# Antibody mutations against a Sporomusa CAP domain

Target, a CAP domain-containing protein from Sporomusa: MNKDRADNGLTALKSNVQLTKLAEDYAQDMIKRGYFSHYNPEGLSPFQRMNNAGITYKTAGENLAINTSVAAAEKAFMNSSGHRANILNSTYTDVGVGVVRSPGGSVYVVQEFISK

Starting antibody Fv: VH: EVQLQESGPSLVKPSQTLSLTCSVTGDSIAREVSSWIRKFPGNKLEYMGYISFSGGTYYHPSLKSRISITRDTSKNQHYLQLSSVTTEDTATYYCANLILGYWGEGTLVTVSA VL: DIVLTQSPATLSVTPGDSVSLSCRASQSEFLEIHWYQQKSHESPRLLIKYTDELVSGIPSRFSGSGSGTDFTLSINSVETEDFGMYFCQQNSYLPYTFGGGTKLEIK

A model of the two together, with the target as the first chain:
Amino acid sequence: MNKDRADNGLTALKSNVQLTKLAEDYAQDMIKRGYFSHYNPEGLSPFQRMNNAGITYKTAGENLAINTSVAAAEKAFMNSSGHRANILNSTYTDVGVGVVRSPGGSVYVVQEFISK
Amino acid sequence: EVQLQESGPSLVKPSQTLSLTCSVTGDSIAREVSSWIRKFPGNKLEYMGYISFSGGTYYHPSLKSRISITRDTSKNQHYLQLSSVTTEDTATYYCANLILGYWGEGTLVTVSA
Amino acid sequence: DIVLTQSPATLSVTPGDSVSLSCRASQSEFLEIHWYQQKSHESPRLLIKYTDELVSGIPSRFSGSGSGTDFTLSINSVETEDFGMYFCQQNSYLPYTFGGGTKLEIK
Repeated sequence: MNKDRADNGLTALKSNVQLTKLAEDYAQDMIKRGYFSHYNPEGLSPFQRMNNAGITYKTAGENLAINTSVAAAEKAFMNSSGHRANILNSTYTDVGVGVVRSPGGSVYVVQEFISK
Repeated sequence: EVQLQESGPSLVKPSQTLSLTCSVTGDSIAREVSSWIRKFPGNKLEYMGYISFSGGTYYHPSLKSRISITRDTSKNQHYLQLSSVTTEDTATYYCANLILGYWGEGTLVTVSA
Repeated sequence: DIVLTQSPATLSVTPGDSVSLSCRASQSEFLEIHWYQQKSHESPRLLIKYTDELVSGIPSRFSGSGSGTDFTLSINSVETEDFGMYFCQQNSYLPYTFGGGTKLEIK
């Protein structure tokens, strides 16, 4: 992630403990309850989940993937214009990354972005 | 290589339960979320629901009272049951993995007296 | 539910023409659009994922674009094997939904 930002002339995103926990919890919930969506079964958006966790921000974004490895997920994100735009957004300052391996052997990857 | 194959009866009488099997081969991603979709006469597609590898399910609200999706991970199969069918349930039924964009061949199920 | 509205319903063209197929979504947040082709008696074939990412093995005459609620599948110089149904699909929101389809047919 931060290598791709450096290659594009952007400052590194700061690893954020609250966002990382949010991302890991969401990846675990998607595995446990068997869904893959930006909205959980209760209909909560990434913004509402951040608000419920007490995270303050000016802007926010989220990337989701299921892949065989983290490296494969990062490559797929960079090949998608919407996901790539989040990674390369110059206004974001902080990121949290959740990586959870499912019992089926795949990895679920969640990236949570904010600007402060 | 990911392959999905539907199997089951092609004719079901009204009020009976439609039962289909999907057999899946391939990558672990192919089994993470297993979906059922149907295509009605007139080419309209309806997402029916899924089952995950962990056993979690989602059912379209319009079908929730009649649908059951189950799985057998040891056989790499998942199963659709749709109860109390009517002629409006006549459709081609597909199993699919929408994360990878792979669909089975589809099986036409006709509901007729 | 996210409604995907495709237009036109039918598009009649001569091989060699270039065409654009429209998909409009009822919401824009976190929306990712995928495009499928389905020929008679075949299963759907994924062409474009995540709005504009061409799937490996799909001819480069296919391309996707769009943002917000408006998305387009473009085919440069239609070939005879391209005739069939095209539909857009989203899996960002449950229930996952499909567009009503556009039939691409020979003039």

The site includes an aromatic-rich loop (G34–Y39), nearby P46 and F47, a polar patch (N79–H83), and a surface around I31, I66 and P103. Target residues have no prefix, while H: and L: mark the antibody's heavy and light chains, each numbered sequentially.

Every structure and binding outcome here is predicted by computation, not measured. Each variant is built from and compared with the reference, the best design so far.

## Variant 1

Q: H:S54 hydrogen-bonds to the I31 backbone, and L:Y93 rests against Y39. What does H:S54T + L:Y93K do?

A: Predicted affinity rises sharply, and this becomes the reference. Threonine bonds to the K32 backbone instead, while lysine still lies against Y39. New contacts with I31, R33 and G104 suggest a better-seated heavy chain, though neither mutation can be credited alone.

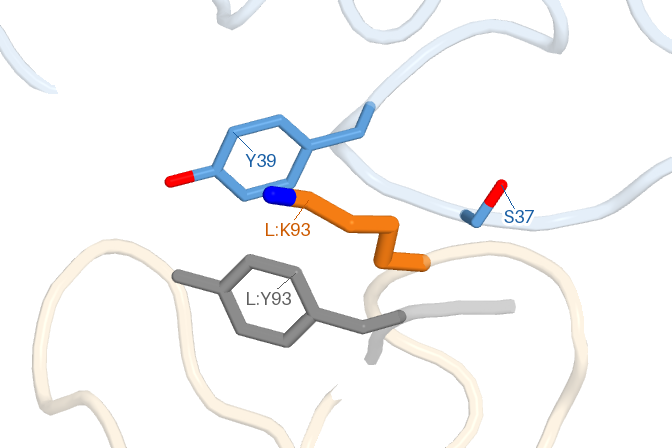
L:Y93K beside S37 and Y39, with the old side chain gray, the new one orange and target residues blue. Here and below, any dashes link polar atoms that lie close in one sampled model; the text goes by what most predictions agree on, which may be fewer bonds.

## Variant 2

Q: L:S92 bonds backbone to backbone with Y39, which L:K93 also touches. How does L:S92N + L:K93Y fare?

A: It is predicted to bind much worse. Tyrosine still meets Y39, but the backbone bond moves to S37 and the pose shifts. Heavy-chain contacts with R33 and G104 disappear, apparently undoing the improved seating.

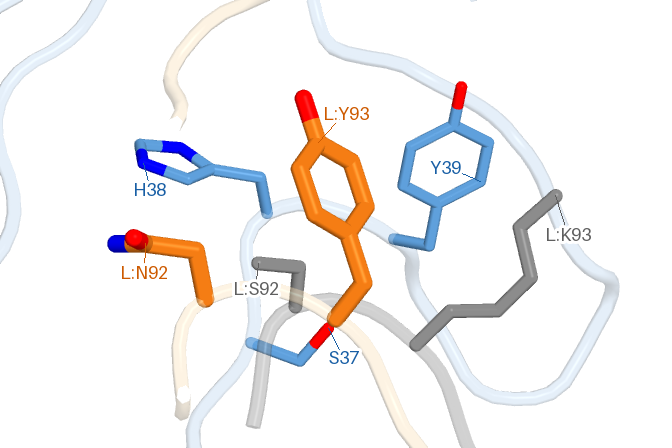
L:S92N + L:K93Y near S37, H38 and Y39.

## Variant 3

Q: L:F30 nestles among H38, Y39, S45, P46 and F47, while L:D52 hydrogen-bonds to S81's backbone and side chain. What follows from L:F30L + L:D52S?

A: Predicted affinity falls. Leucine loses S45, and serine bonds only to S81's side chain. Both smaller residues probably fit less fully.

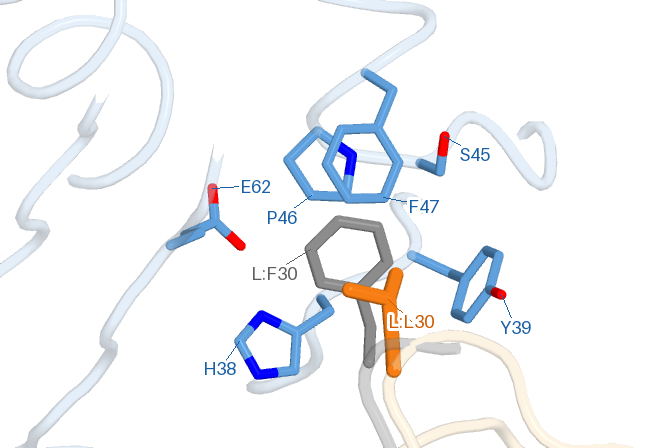
L:F30L among H38, Y39, S45, P46, F47 and E62.

## Variant 4

Q: H:R31 touches G104, and L:Y96 hydrogen-bonds to the F36 backbone. What about H:R31L + L:Y96V?

A: Predicted affinity falls steeply. Leucine reaches both P103 and G104, but valine, short and without a hydroxyl, makes no lasting contact. L:N91 also loses its bond to F36, suggesting a looser hold on that loop.

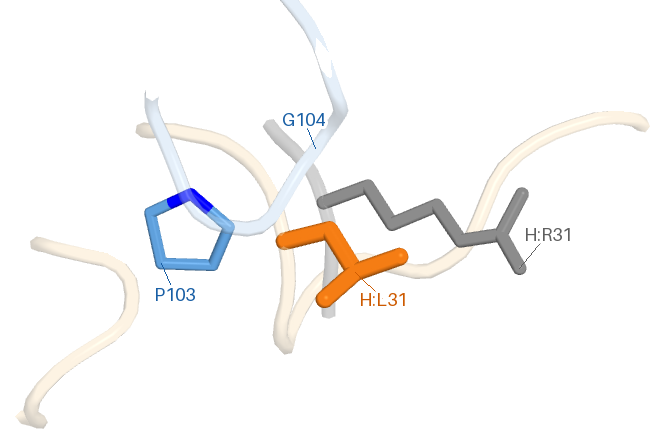
H:R31L beside P103 and G104.

## Variant 5

Q: H:T54 bonds to the K32 backbone, and L:D52 to S81. How does H:T54H + L:D52E compare?

A: The variant is predicted to bind far worse. Glutamate keeps the S81 bonds and reaches S80, whereas histidine touches K32 without bonding. That lost bond may matter, as may weakened light-chain contacts with H38 and Y39.

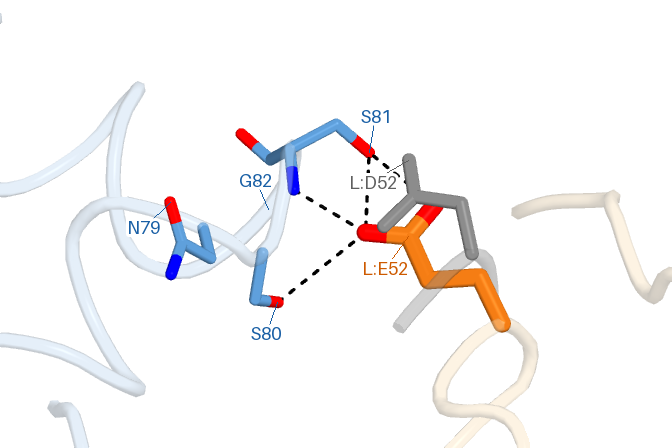
L:D52E near N79, S80, S81 and G82.

## Variant 6

Q: L:F30 sits between Y39 and F47, and L:Y96 bonds to F36. What happens with L:F30P + L:Y96R?

A: Predicted affinity falls heavily, and no reliable pose emerges. Replacing two aromatics with a rigid proline and a charged arginine plausibly removes two supports at once.

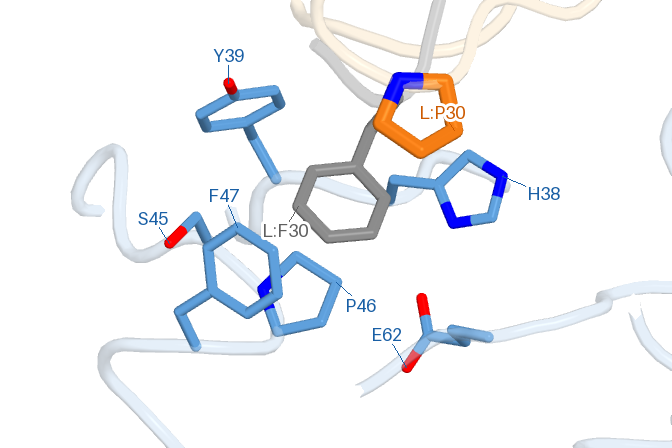
L:F30P laid onto the reference pose, near H38, Y39, P46 and F47.

## Variant 7

Q: L:L94 touches P41, and L:Y96 holds the F36 backbone. What is the effect of L:L94F + L:Y96A?

A: The design is predicted to bind much worse. Neither new residue keeps a stable target contact. Alanine, like valine earlier, cannot supply tyrosine's hydrogen bond, a likely shared cause.

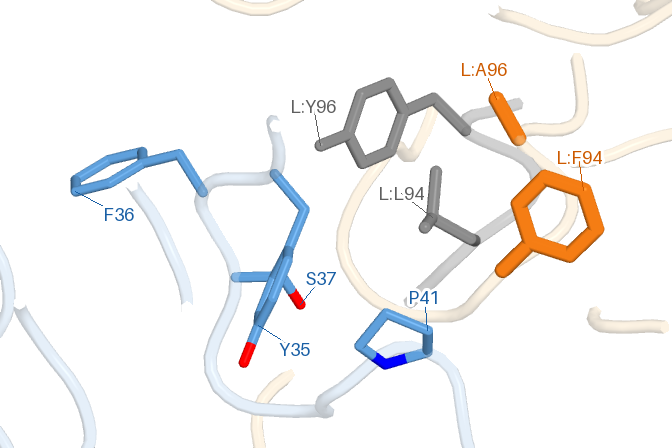
L:L94F + L:Y96A near Y35, F36, S37 and P41.

## Variant 8

Q: L:Y50 leans on H83, and L:K93 on Y39. Where does L:Y50E + L:K93P lead?

A: Predicted affinity falls. Proline retains Y39, but glutamate leaves H83 for F36. Trading ring-to-ring packing for a charge beside a hydrophobic residue is probably unfavorable.

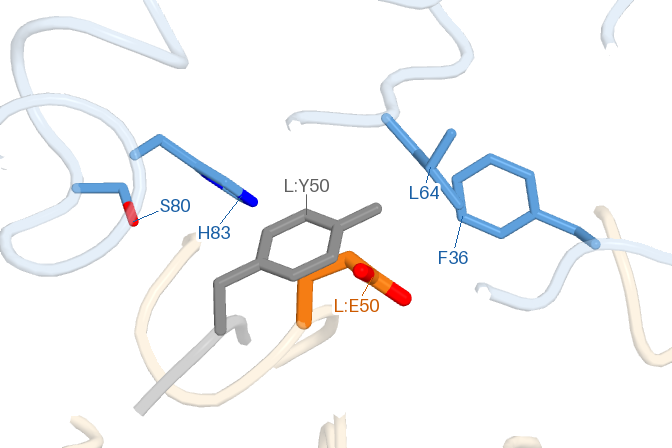
L:Y50E near F36, L64, S80 and H83.

## Variant 9

Q: H:S34 has no stable target contact, and H:S52 only grazes K32 and G34. What does H:S34W + H:S52A do?

A: It is predicted to bind better and becomes the reference. Tryptophan makes no lasting target contact, and alanine merely brushes K32–G34. L:E32 gains a hydrogen bond to H83, but the contacts do not clearly explain the improvement.

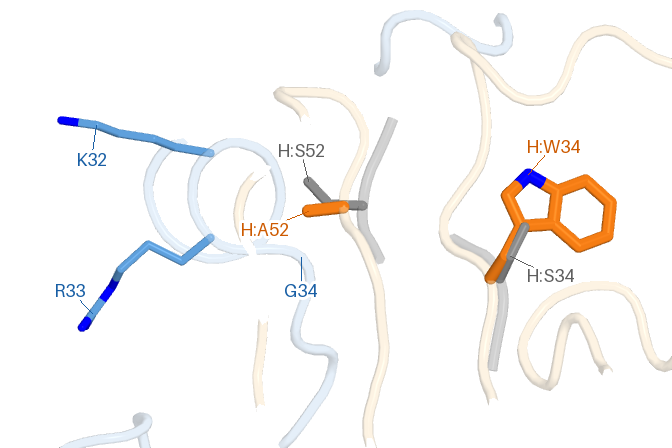
H:S34W + H:S52A near K32, R33 and G34.

## Variant 10

Q: H:I99 presses against I66, and L:E32 hydrogen-bonds to H38 and H83. How does H:I99A + L:E32K fare?

A: Predicted affinity falls sharply, with no dependable pose. Alanine offers less hydrophobic surface, and lysine cannot accept hydrogen bonds from the histidines. Either change could be responsible.

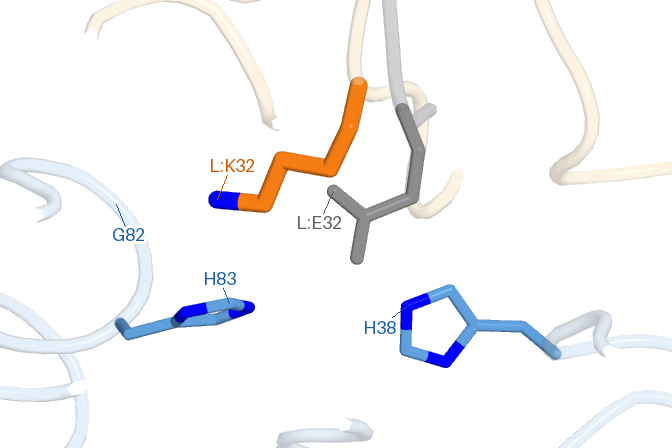
L:E32K near H38, G82 and H83.

## Variant 11

Q: H:T54 bonds to the K32 backbone, and L:F30 contacts H38, Y39, P46 and F47. What follows from H:T54Q + L:F30Y?

A: The variant is predicted to bind far worse, and its placement is uncertain. Tyrosine's added hydroxyl may crowd the pocket, or glutamine may be too long to replace threonine's bond.

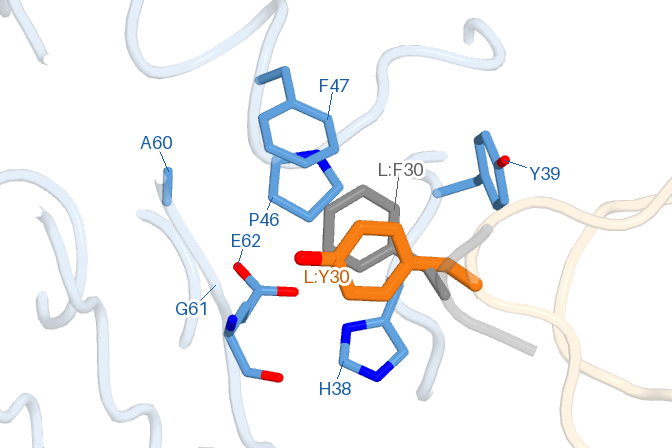
L:F30Y among H38, Y39, P46, F47 and A60–E62.

## Variant 12

Q: H:Y50 covers R33–Y35 and bonds to the R33 and Y35 backbones, while L:F30 occupies its pocket. What about H:Y50L + L:F30I?

A: Predicted affinity falls a long way. Leucine keeps only G34, with no hydrogen bonds, and isoleucine loses Y39. Aliphatic side chains seem poor substitutes for these rings.

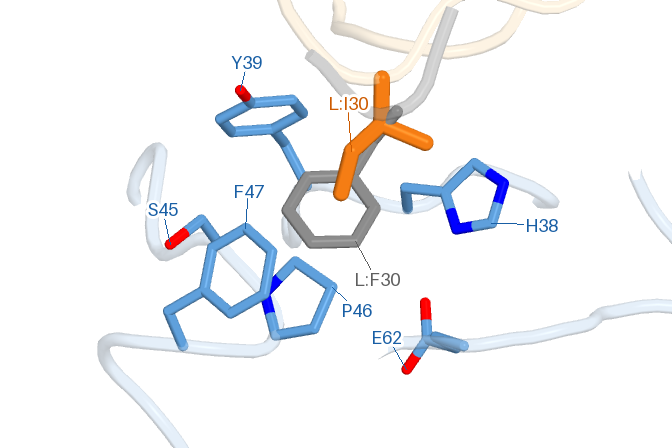
L:F30I among H38, Y39, S45, P46, F47 and E62.

## Variant 13

Q: H:V33 touches G34, and L:Y50 touches H83. How does H:V33T + L:Y50H compare?

A: It is predicted to bind worse. Threonine adds a bond to the G34 backbone, and histidine contacts both F36 and H83. Losses elsewhere, including H:Y50's bond to Y35 and L:E32's packing against H38, may outweigh these gains.

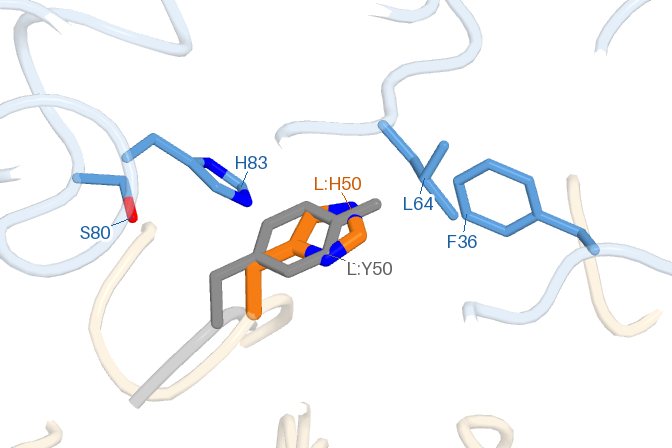
L:Y50H near F36, L64, S80 and H83.

## Variant 14

Q: L:E53 skims A76, N79 and S80, and L:N91 bonds to the F36 backbone. What happens with L:E53D + L:N91S?

A: Predicted affinity rises, making this the reference. Aspartate settles against N79, while serine gives up the F36 bond. H:I99 gains contact with F36 and L:D52 packs against S81, so the shorter side chains may together allow a closer fit.

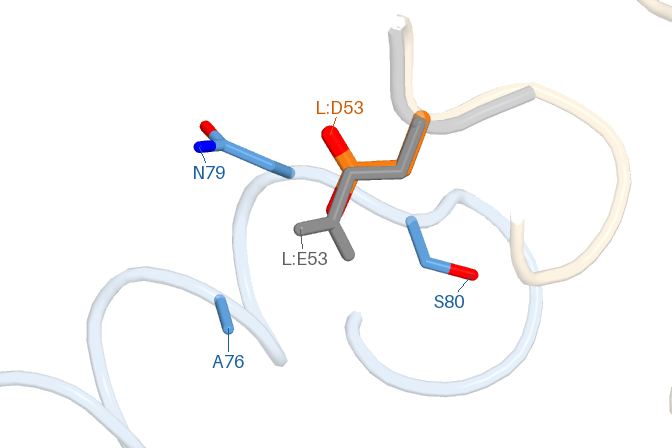
L:E53D beside A76, N79 and S80.

## Variant 15

Q: L:D52 bonds to S81, and L:S91 lightly brushes F36 and S37. What does L:D52V + L:S91Y do?

A: The design is predicted to bind much worse. Valine touches S80 but cannot make the S81 bonds. Tyrosine reaches F36, yet its bulk may disturb L:E32, which loses H38.

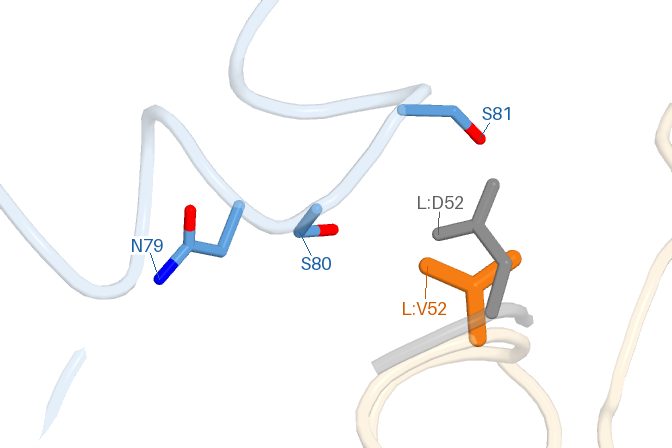
L:D52V near N79, S80 and S81.

## Variant 16

Q: H:F53 lies against I31, S102, P103 and Y108, and L:S92 bonds backbone to backbone with H38 and Y39. What follows from H:F53L + L:S92R?

A: Predicted affinity falls steeply, leaving no trustworthy pose. Leucine may cover too little surface, or arginine may obstruct the close approach of the backbones.

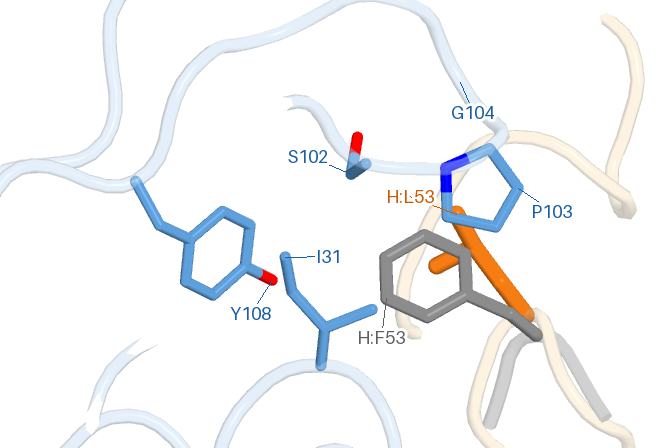
H:F53L laid onto the reference pose, near I31, S102–G104 and Y108.

## What the target favors

Variant 14 is the best overall, carrying H:S34W + H:S52A + H:S54T + L:E53D + L:N91S + L:Y93K. It is predicted to bind far better than the start, with a confidently modelled interface.

Final sequence: VH: EVQLQESGPSLVKPSQTLSLTCSVTGDSIAREVWSWIRKFPGNKLEYMGYIAFTGGTYYHPSLKSRISITRDTSKNQHYLQLSSVTTEDTATYYCANLILGYWGEGTLVTVSA VL: DIVLTQSPATLSVTPGDSVSLSCRASQSEFLEIHWYQQKSHESPRLLIKYTDDLVSGIPSRFSGSGSGTDFTLSINSVETEDFGMYFCQQSSKLPYTFGGGTKLEIK

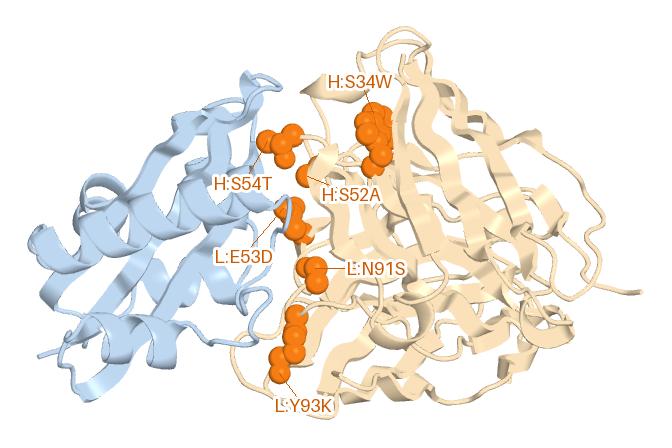
The final complex, with the target pale blue, the antibody pale orange and mutated side chains as orange spheres.

Because mutations came in pairs, preferences at single positions are inferences. The predictions favor aromatic anchors: phenylalanine at L:30 among H38, Y39, P46 and F47, phenylalanine at H:53 against I31 and P103, and tyrosine at L:50 against H83. Tyrosines at H:50 and L:96 add hydroxyls that bond to the backbone of the R33–F36 stretch, and hydrophobic H:I99 covers F36 and I66.

Polar sites appear to prefer acids: L:E32 for H38 and H83, L:D52 for S81, and L:D53 beside N79. Compact residues suit H:54, L:91 and L:92, the last pairing its backbone with H38 and Y39.

The predictions argue against replacing the aromatic anchors, even conservatively, removing those acids, or adding bulk at the compact positions. An extra local contact is no guarantee of higher predicted affinity when the hold on the G34–Y39 loop weakens.